# Designing a minibinder against an ArpU family transcriptional regulator

The target is an ArpU family transcriptional regulator, or possibly one domain of it.

Target sequence: MMIGVEQLVLFKKAKLDKAKTAQAVKDFFTEDFGHYLNLANKHLSDISSPTLDPNNVGGHDGLNHQDERMTANLDAQACVLAVDHTISSCSHISGTILYLYFIKHWSNDRIRSKLGYQSTRFNEVKNDACVEFAERFDFWRKEDGSSIEDLQVFESLETAEGISKSGH

Starting binder sequence: MSERERNIIKLIIYIIAYAILYRAYQRTKNSDDGESPEGQSLKDDLEIALYFAGMKIINLIRKIA

Predicted starting complex, target first:
């Protein structure tokens, strides 16, 4: 069947906004990831501790609270796993930069010195690493069963419509 | 040899490699020589290698199971 203009627009993937996507990745790690790490650690602590506390054994509120906390902790574990899977699936250079900067909290200067990049080139490679993260994270966030939304930011609908009109 | 058997062999190899890297990391971390610039650089390289090797092991376990 011949693909029409409407279906061509649907198949023509919206163009990724690399600058906004890289920023979305940085914001995720700055604003959200610490929360997921805390929830994941709390879940592991609850598994090792709560059944040993006799005071929590019989409460209906505790049981309902335990179920909600367990679901939230499992989602946080899925998020942390998806981040680790994404970093490890990136190219070696991108994965190393992402690991050192976002997970190990190395300064930009320390990473740049370790890898032998000049300042301008390092900024480019780091932003490219963030974009690669976002692209691969779309798969892993779903595969690992996390509830995290897509970090990819696409060009506006107005830009996509303009391209479609001119493509005739 | 089946795909599962190949993945099990890969898993065994990676576990052995991980153990070797981990022991090297612990020696460097616990050694006075590990405080030199060369020792710190080796410790950093081992941390990076352990992270990625650990993820490879996890992925192989998921494929086999």
């Amino acid at each position: 069947m011949m693909i029409g203009v409407e279906q061509l627009v649907l198949f023509k993937k919206a163009k990724l906004d690399k600058a906004k996507t890289a920023q979305a990745v940085k914001d995720f790690f700055t604003e959200d990831f610490g929360h997921y790490l805390n929830l994941a650690n709390k879940h592991l602590s609850d598994i090792s501790s709560p059944t040993l506390d006799p005071n929590n054994v019989g409460g209906h509120d505790g049981l309902n609270h335990q179920d909600e906390r367990m679901t939230a902790n499992l989602d946080a574990q899925a998020c942390v796993l998806a981040v680790d899977h994404t970093i490890s699936s990136c190219s070696h250079i991108s994965g190393t930069i992402l690991y050192l900067y976002f997970i190990k909290h190395w300064s930009n200067d320390r990473i740049r010195s370790k890898l032998g990049y000049q300042s301008t080139r390092f900024n480019e490679v780091k932003n490219d690493a963030c974009v690669e993260f976002a692209e691969r994270f779309d798969f892993w966030r779903k595969e690992d069963g996390s509830s995290i939304e897509d970090l990819q930011v696409f060009e506006s609908l107005e830009t996509a419509e303009g391209i479609s009109k001119s493509g005739h | 040899m089946s795909e599962r058997e190949r993945n099990i062999i890969k898993l065994i190899i990676y576990i052995i490699a991980y153990a070797i890297l981990y022991r090297a990391y612990q020696r460097t971390k616990n050694s006075d020589d590990g405080e030199s610039p060369e020792g710190q650089s080796l410790k950093d390289d081992l941390e990076i290698a352990l992270y990625f090797a650990g993820m490879k092991i996890i992925n192989l376990i998921r494929k086999i199971a």

Every structure and outcome here reflects a computed prediction, not a laboratory measurement.

## Along the binder's second helix

Q: In the starting design, our first incumbent, Phe52 rests against target Ile87, Ser88, Gly95 and Thr96, and Asn59 hydrogen-bonds to target His85. Does F52D/N59E strengthen predicted binding?

A: No, predicted binding weakens sharply, and no reliable placement emerges. Burying a carboxylate in place of a nonpolar ring is probably costly, though Glu59 may contribute.

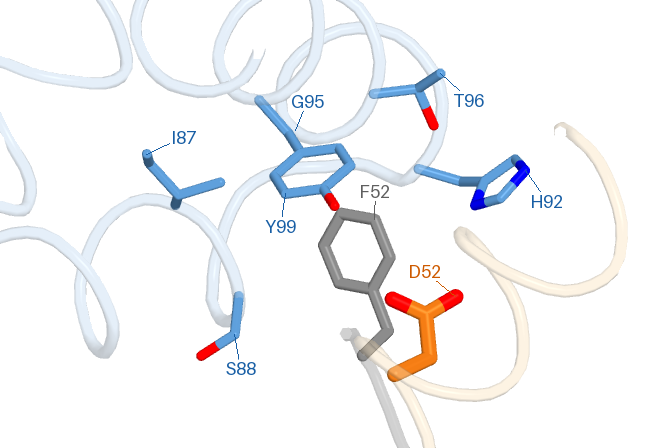
F52D overlaid on the earlier pose near target Ile87 and Thr96, with old side chains gray, new ones orange and target residues blue. Each close-up shows one of several predicted models, with close polar atoms joined by dashes; the description keeps to bonds found in a majority of the models.

Q: Binder Asp44 lies against target Trp106 and forms a salt bridge with target Arg110. How would D44H/F52W, which also replaces Phe52, fare?

A: Likely far worse than the incumbent, with no dependable pose. Histidine gives up the negative charge, and tryptophan may be too bulky for the phenylalanine's niche.

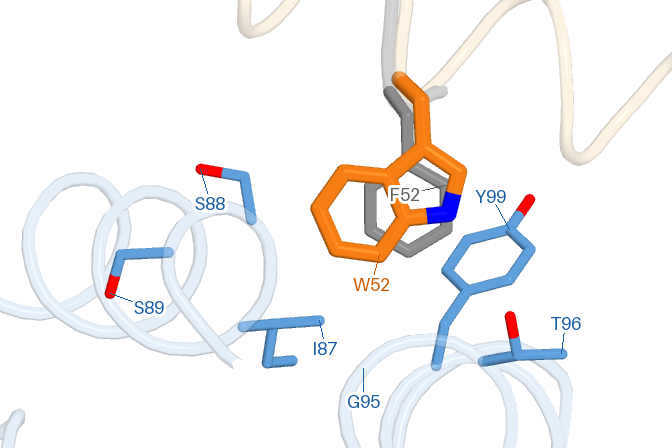
F52W on the earlier pose, by target Ile87, Ser88 and Thr96.

Q: Binder Glu47 pairs with target Lys104, while Tyr51 hydrogen-bonds to target Asp84 and leans on it, Ile87 and Tyr99. Would E47K/Y51R be worth keeping?

A: No, predicted binding declines steeply and the placement becomes uncertain. Lysine would face a like charge, and arginine may fit the ring's space poorly.

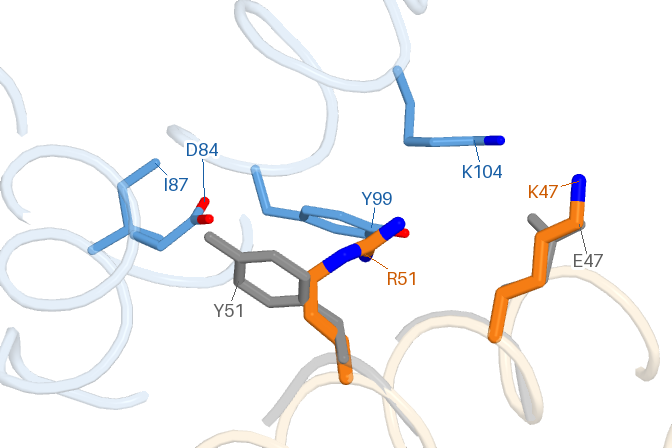
E47K/Y51R on the earlier pose, by target Asp84, Tyr99 and Lys104.

Q: E47D/N59R alters the binder's partners for target Lys104 and His85. Does it gain or lose predicted affinity?

A: It gains predicted affinity and becomes the incumbent. Asp47 keeps the Lys104 salt bridge and also touches and hydrogen-bonds to target Tyr99. Arg59 lies along target His85 and Trp140 and hydrogen-bonds to Ser88. These additions plausibly outweigh the lost hydrogen bonds from binder Ser41 to target Lys114 and from binder Arg62 to His85, but neither change can be credited alone.

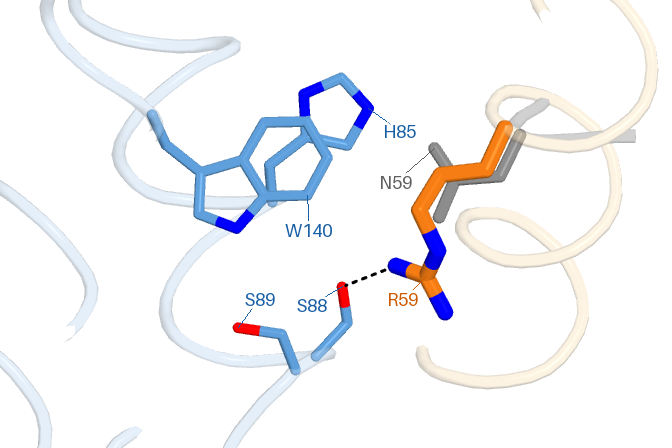
N59R beside target His85, Ser88 and Trp140.

Q: Binder Asp47 now engages target Tyr99 and Lys104, and Tyr51 still meets target Asp84, Ile87 and Tyr99. Does D47G/Y51N bring stronger predicted binding?

A: No, it is computed to be much weaker, with no trustworthy pose. Both changes strip away contact surface, and glycine may also loosen the helix.

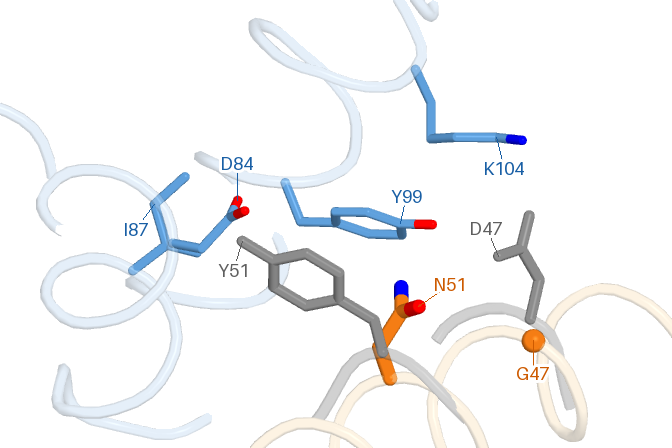
D47G/Y51N on the earlier pose, by target Asp84, Tyr99 and Lys104.

## Around target Arg110 and Lys114

Q: Binder Ser41 only grazes target Lys114, while Asp44 meets target Trp106 and Arg110. Were the binder to carry S41W/D44Q, how would it fare?

A: Likely much worse. Trp41 rests on Lys114 and makes a backbone hydrogen bond with it. Gln44 touches Trp106 and Lys114 and hydrogen-bonds to the latter. The Arg110 salt bridge is gone, however, and may matter more than the new contacts, although the bulky tryptophan could also be responsible.

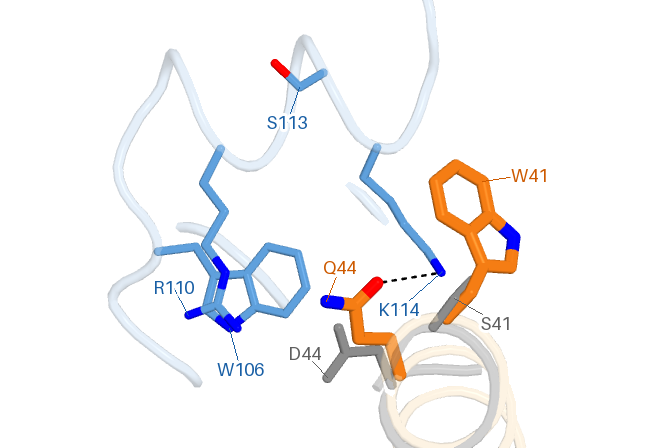
S41W/D44Q beside target Trp106, Arg110 and Lys114.

## From target Asp84 to Asp144

Q: Binder Asn7 has no lasting target contact, and Met55 covers target Asp84, His85 and Ser88. Would N7D/M55R be worth adopting?

A: Not especially; predicted binding barely changes, so the incumbent stays. Asp7 makes no lasting contact either. The pose shifts, with Arg55 forming a salt bridge to Asp84 and a hydrogen bond to the backbone of target Ile47. Binder Ser41 regains its bonds to target Lys114, but Arg59 leaves target Trp140 and Arg62 loses target Asp144. Gains and losses appear to cancel.

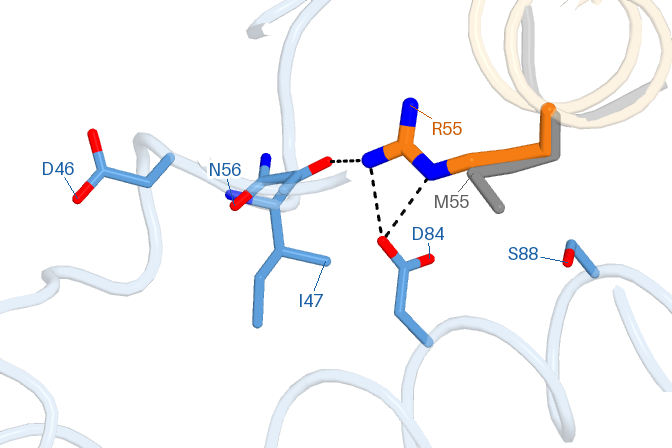
M55R near target Ile47, Asp84 and Ser88, with the old binder laid onto the new pose.

Q: Binder Tyr51 bonds to target Asp84, and Arg62 touches target His85 while pairing with Glu143 and Asp144. Does Y51P/R62H gain or lose predicted affinity?

A: It loses a great deal, and no convincing complex is predicted. Proline removes the ring and probably disrupts the helix, obscuring any effect of His62.

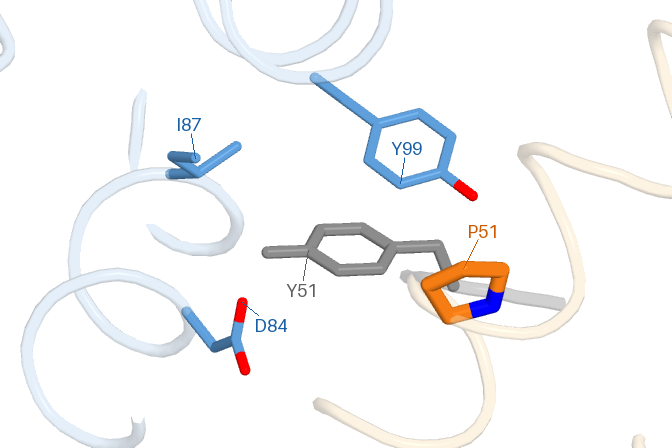
Y51P on the earlier pose, by target Asp84, Ile87 and Tyr99.

Q: Binder Phe52 sits on target Ser88, Gly95 and Thr96, and Ile58 just brushes target His85. Does F52E/I58P strengthen predicted binding?

A: No, predicted binding falls drastically and the pose is unresolved. A buried charge or a proline within the helix could each explain this.

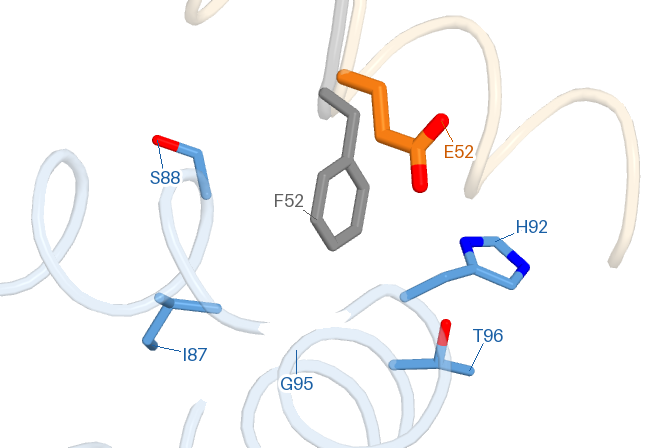
F52E on the earlier pose, by target Ser88, Gly95 and Thr96.

Q: Binder Asp47 and Tyr51 hydrogen-bond to target Tyr99 and Asp84, respectively. How would D47W/Y51F fare?

A: Likely far worse, with no credible placement. Phenylalanine lacks only tyrosine's hydroxyl, but tryptophan simultaneously adds bulk and removes the charge facing target Lys104, so the hydroxyl's own value remains unknown.

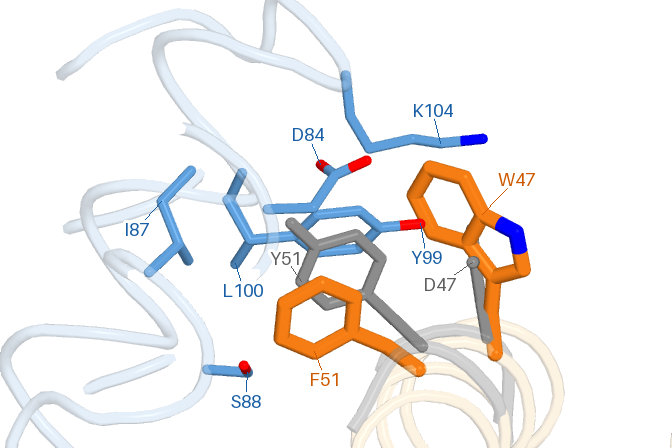
D47W/Y51F on the earlier pose, by target Asp84, Tyr99 and Lys104.

Q: Binder Gly34, in a loop, has no regular target partner, whereas Arg62 meets target His85, Glu143 and Asp144. Would G34A/R62K be worth keeping?

A: Not especially; predicted binding is about level, and the incumbent remains. Ala34 has no regular partner either. Lys62 leaves His85 but retains the salt bridges, suggesting that one basic side chain can stand in for the other.

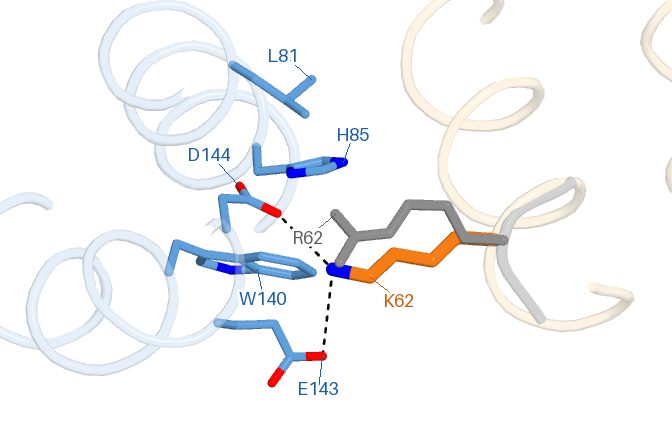
R62K beside target His85, Glu143 and Asp144.

Q: Binder Tyr51 contacts target Asp84, Ile87 and Tyr99, and Arg59 contacts target His85, Ser88 and Trp140. Does Y51N/R59L gain or lose predicted affinity?

A: Predicted affinity drops heavily, with no settled pose. Asparagine is probably too small to replace the ring, and leucine's side chain cannot hydrogen-bond.

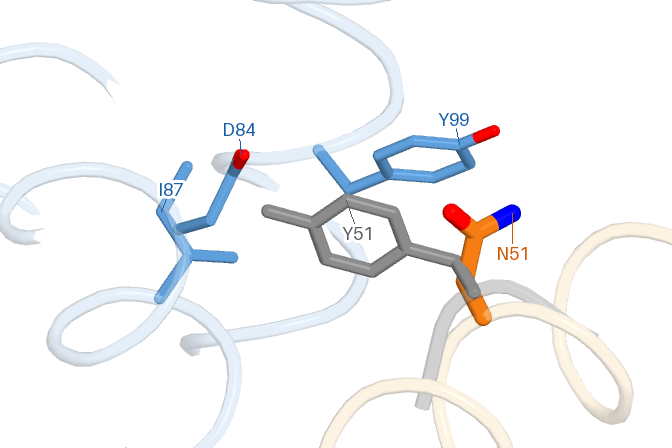
Y51N on the earlier pose, by target Asp84, Ile87 and Tyr99.

Q: Binder Tyr22 makes no persistent target contact, while Arg62 pairs with target Glu143 and Asp144 beside His85. Does Y22S/R62E bring stronger predicted binding?

A: Yes, stronger binding is predicted, and this variant becomes the incumbent. Glu62 gives up the salt bridges and hydrogen-bonds to His85. Binder Ser41 again bonds to target Lys114, and Arg59's hydrogen bond to target Ser88 now goes to the backbone. The salt bridges seem dispensable, perhaps because exposed ion pairs add little. Ser22 has no persistent contact but could act indirectly, so the gain cannot be assigned to Glu62 alone.

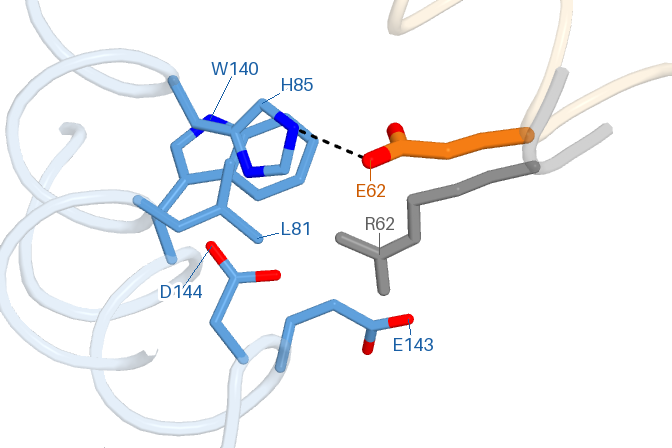
R62E beside target His85, Glu143 and Asp144.

Q: Binder Met55 covers target Asp84, His85 and Ser88, and Arg59 meets the latter two. How would M55E/R59H fare?

A: Likely much worse. Glu55 still touches Asp84 and Ser88 but puts a negative charge beside the aspartate, while His59 contacts only target Trp140. Binder Ile48, Tyr51 and Phe52 each lose some packing. Repulsion is a plausible cause, consistent with arginine being tolerated at 55, though losing Arg59 may also hurt.

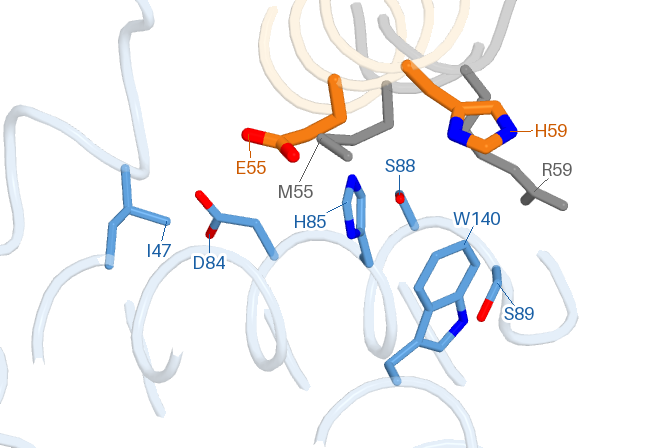
M55E/R59H beside target Asp84, His85, Ser88 and Trp140.

## Around target Ile87, Thr96 and Tyr99

Q: Binder Ser41 hydrogen-bonds to target Lys114, and Phe52 nestles among target Ile87, Ser88, Gly95 and Thr96. Would S41E/F52Q be worth adopting?

A: No, predicted binding declines severely and the model cannot place the binder reliably. Glutamate could in principle pair with Lys114, so polar glutamine in the ring's niche is the likelier problem.

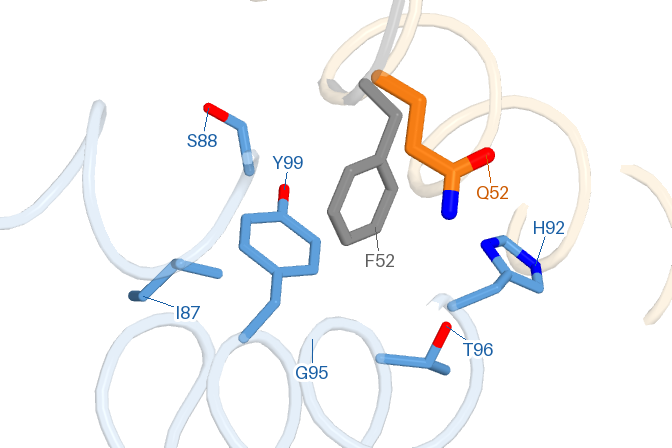
F52Q on the earlier pose, by target Ile87, Gly95 and Thr96.

Q: Binder Ile48 fits against target Thr96, Tyr99 and Leu100, and Met55 against target Asp84, His85 and Ser88. Does I48Q/M55T gain or lose predicted affinity?

A: It loses predicted affinity by a wide margin, leaving the pose in doubt. Glutamine brings polarity to a greasy patch, and threonine probably lacks methionine's reach.

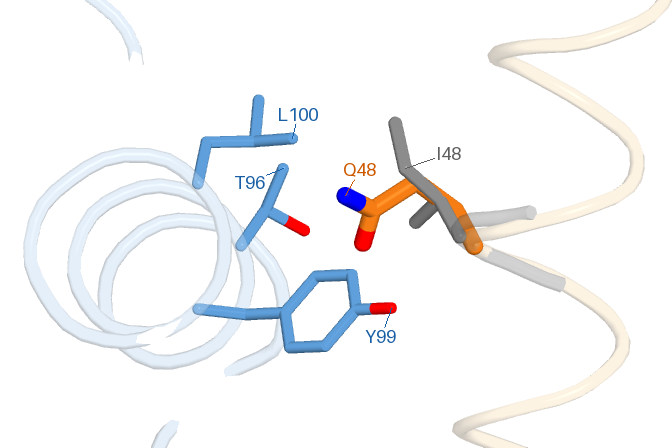
I48Q on the earlier pose, by target Thr96, Tyr99 and Leu100.

Q: Binder Asp47 engages target Tyr99 and Lys104, while Phe52 occupies the niche by target Gly95. Does D47I/F52L strengthen predicted binding?

A: No, predicted binding weakens greatly, and no pose is well supported. Isoleucine cannot make aspartate's polar contacts, and leucine, though nonpolar, may underfill the niche.

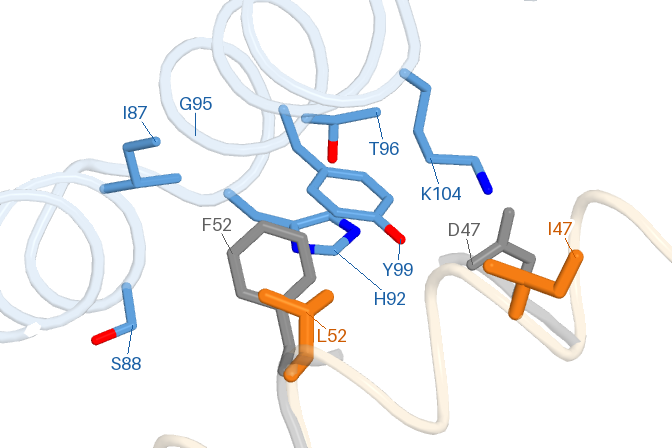
D47I/F52L on the earlier pose, by target Ile87, Gly95, Thr96 and Lys104.

## What this target wants

The best design carries Y22S/E47D/N59R/R62E. Its interface is modelled with confidence, and its predicted binding is far better than the starting design's.

Final binder sequence: MSERERNIIKLIIYIIAYAILSRAYQRTKNSDDGESPEGQSLKDDLDIALYFAGMKIIRLIEKIA

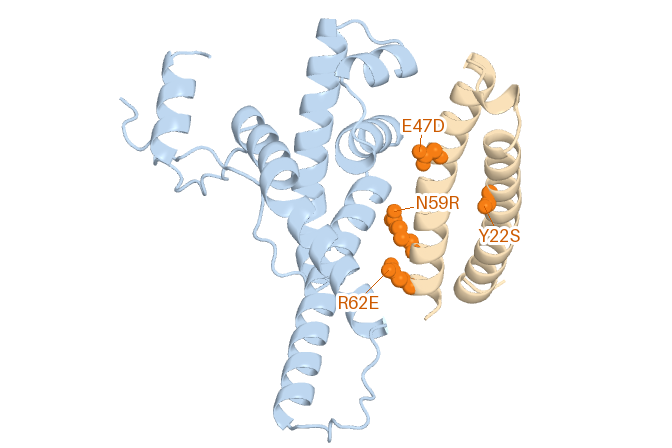
The final complex, with the target pale blue, the binder pale orange and side chains that differ from the start as orange spheres.

The predictions favor a helix with a largely nonpolar center: binder Ile48 against target Thr96, Tyr99 and Leu100, Tyr51 bonded to target Asp84, and Phe52 over target Ile87, Ser88, Gly95 and Thr96. Every variant replacing one of these is predicted to be far worse, although each also carries a second change. Binder position 55 appears to suit a long, nonacidic side chain such as methionine or arginine.

At one end, the predictions favor binder aspartates at 44, 45 and 47, facing target Arg110, Lys114 and Lys104 respectively, with Ser41 also reaching Lys114. Asp45 is never varied, so its role rests on its modelled contact. At the other end, they favor binder Arg59 along target His85 and Ser88, and Glu62 bonded to His85, while salt bridges to target Glu143 and Asp144 appear optional.

The predictions argue against prolines in this helix, polar or resized replacements in its center, loss of the acids at binder positions 44 and 47, and a negative charge beside target Asp84.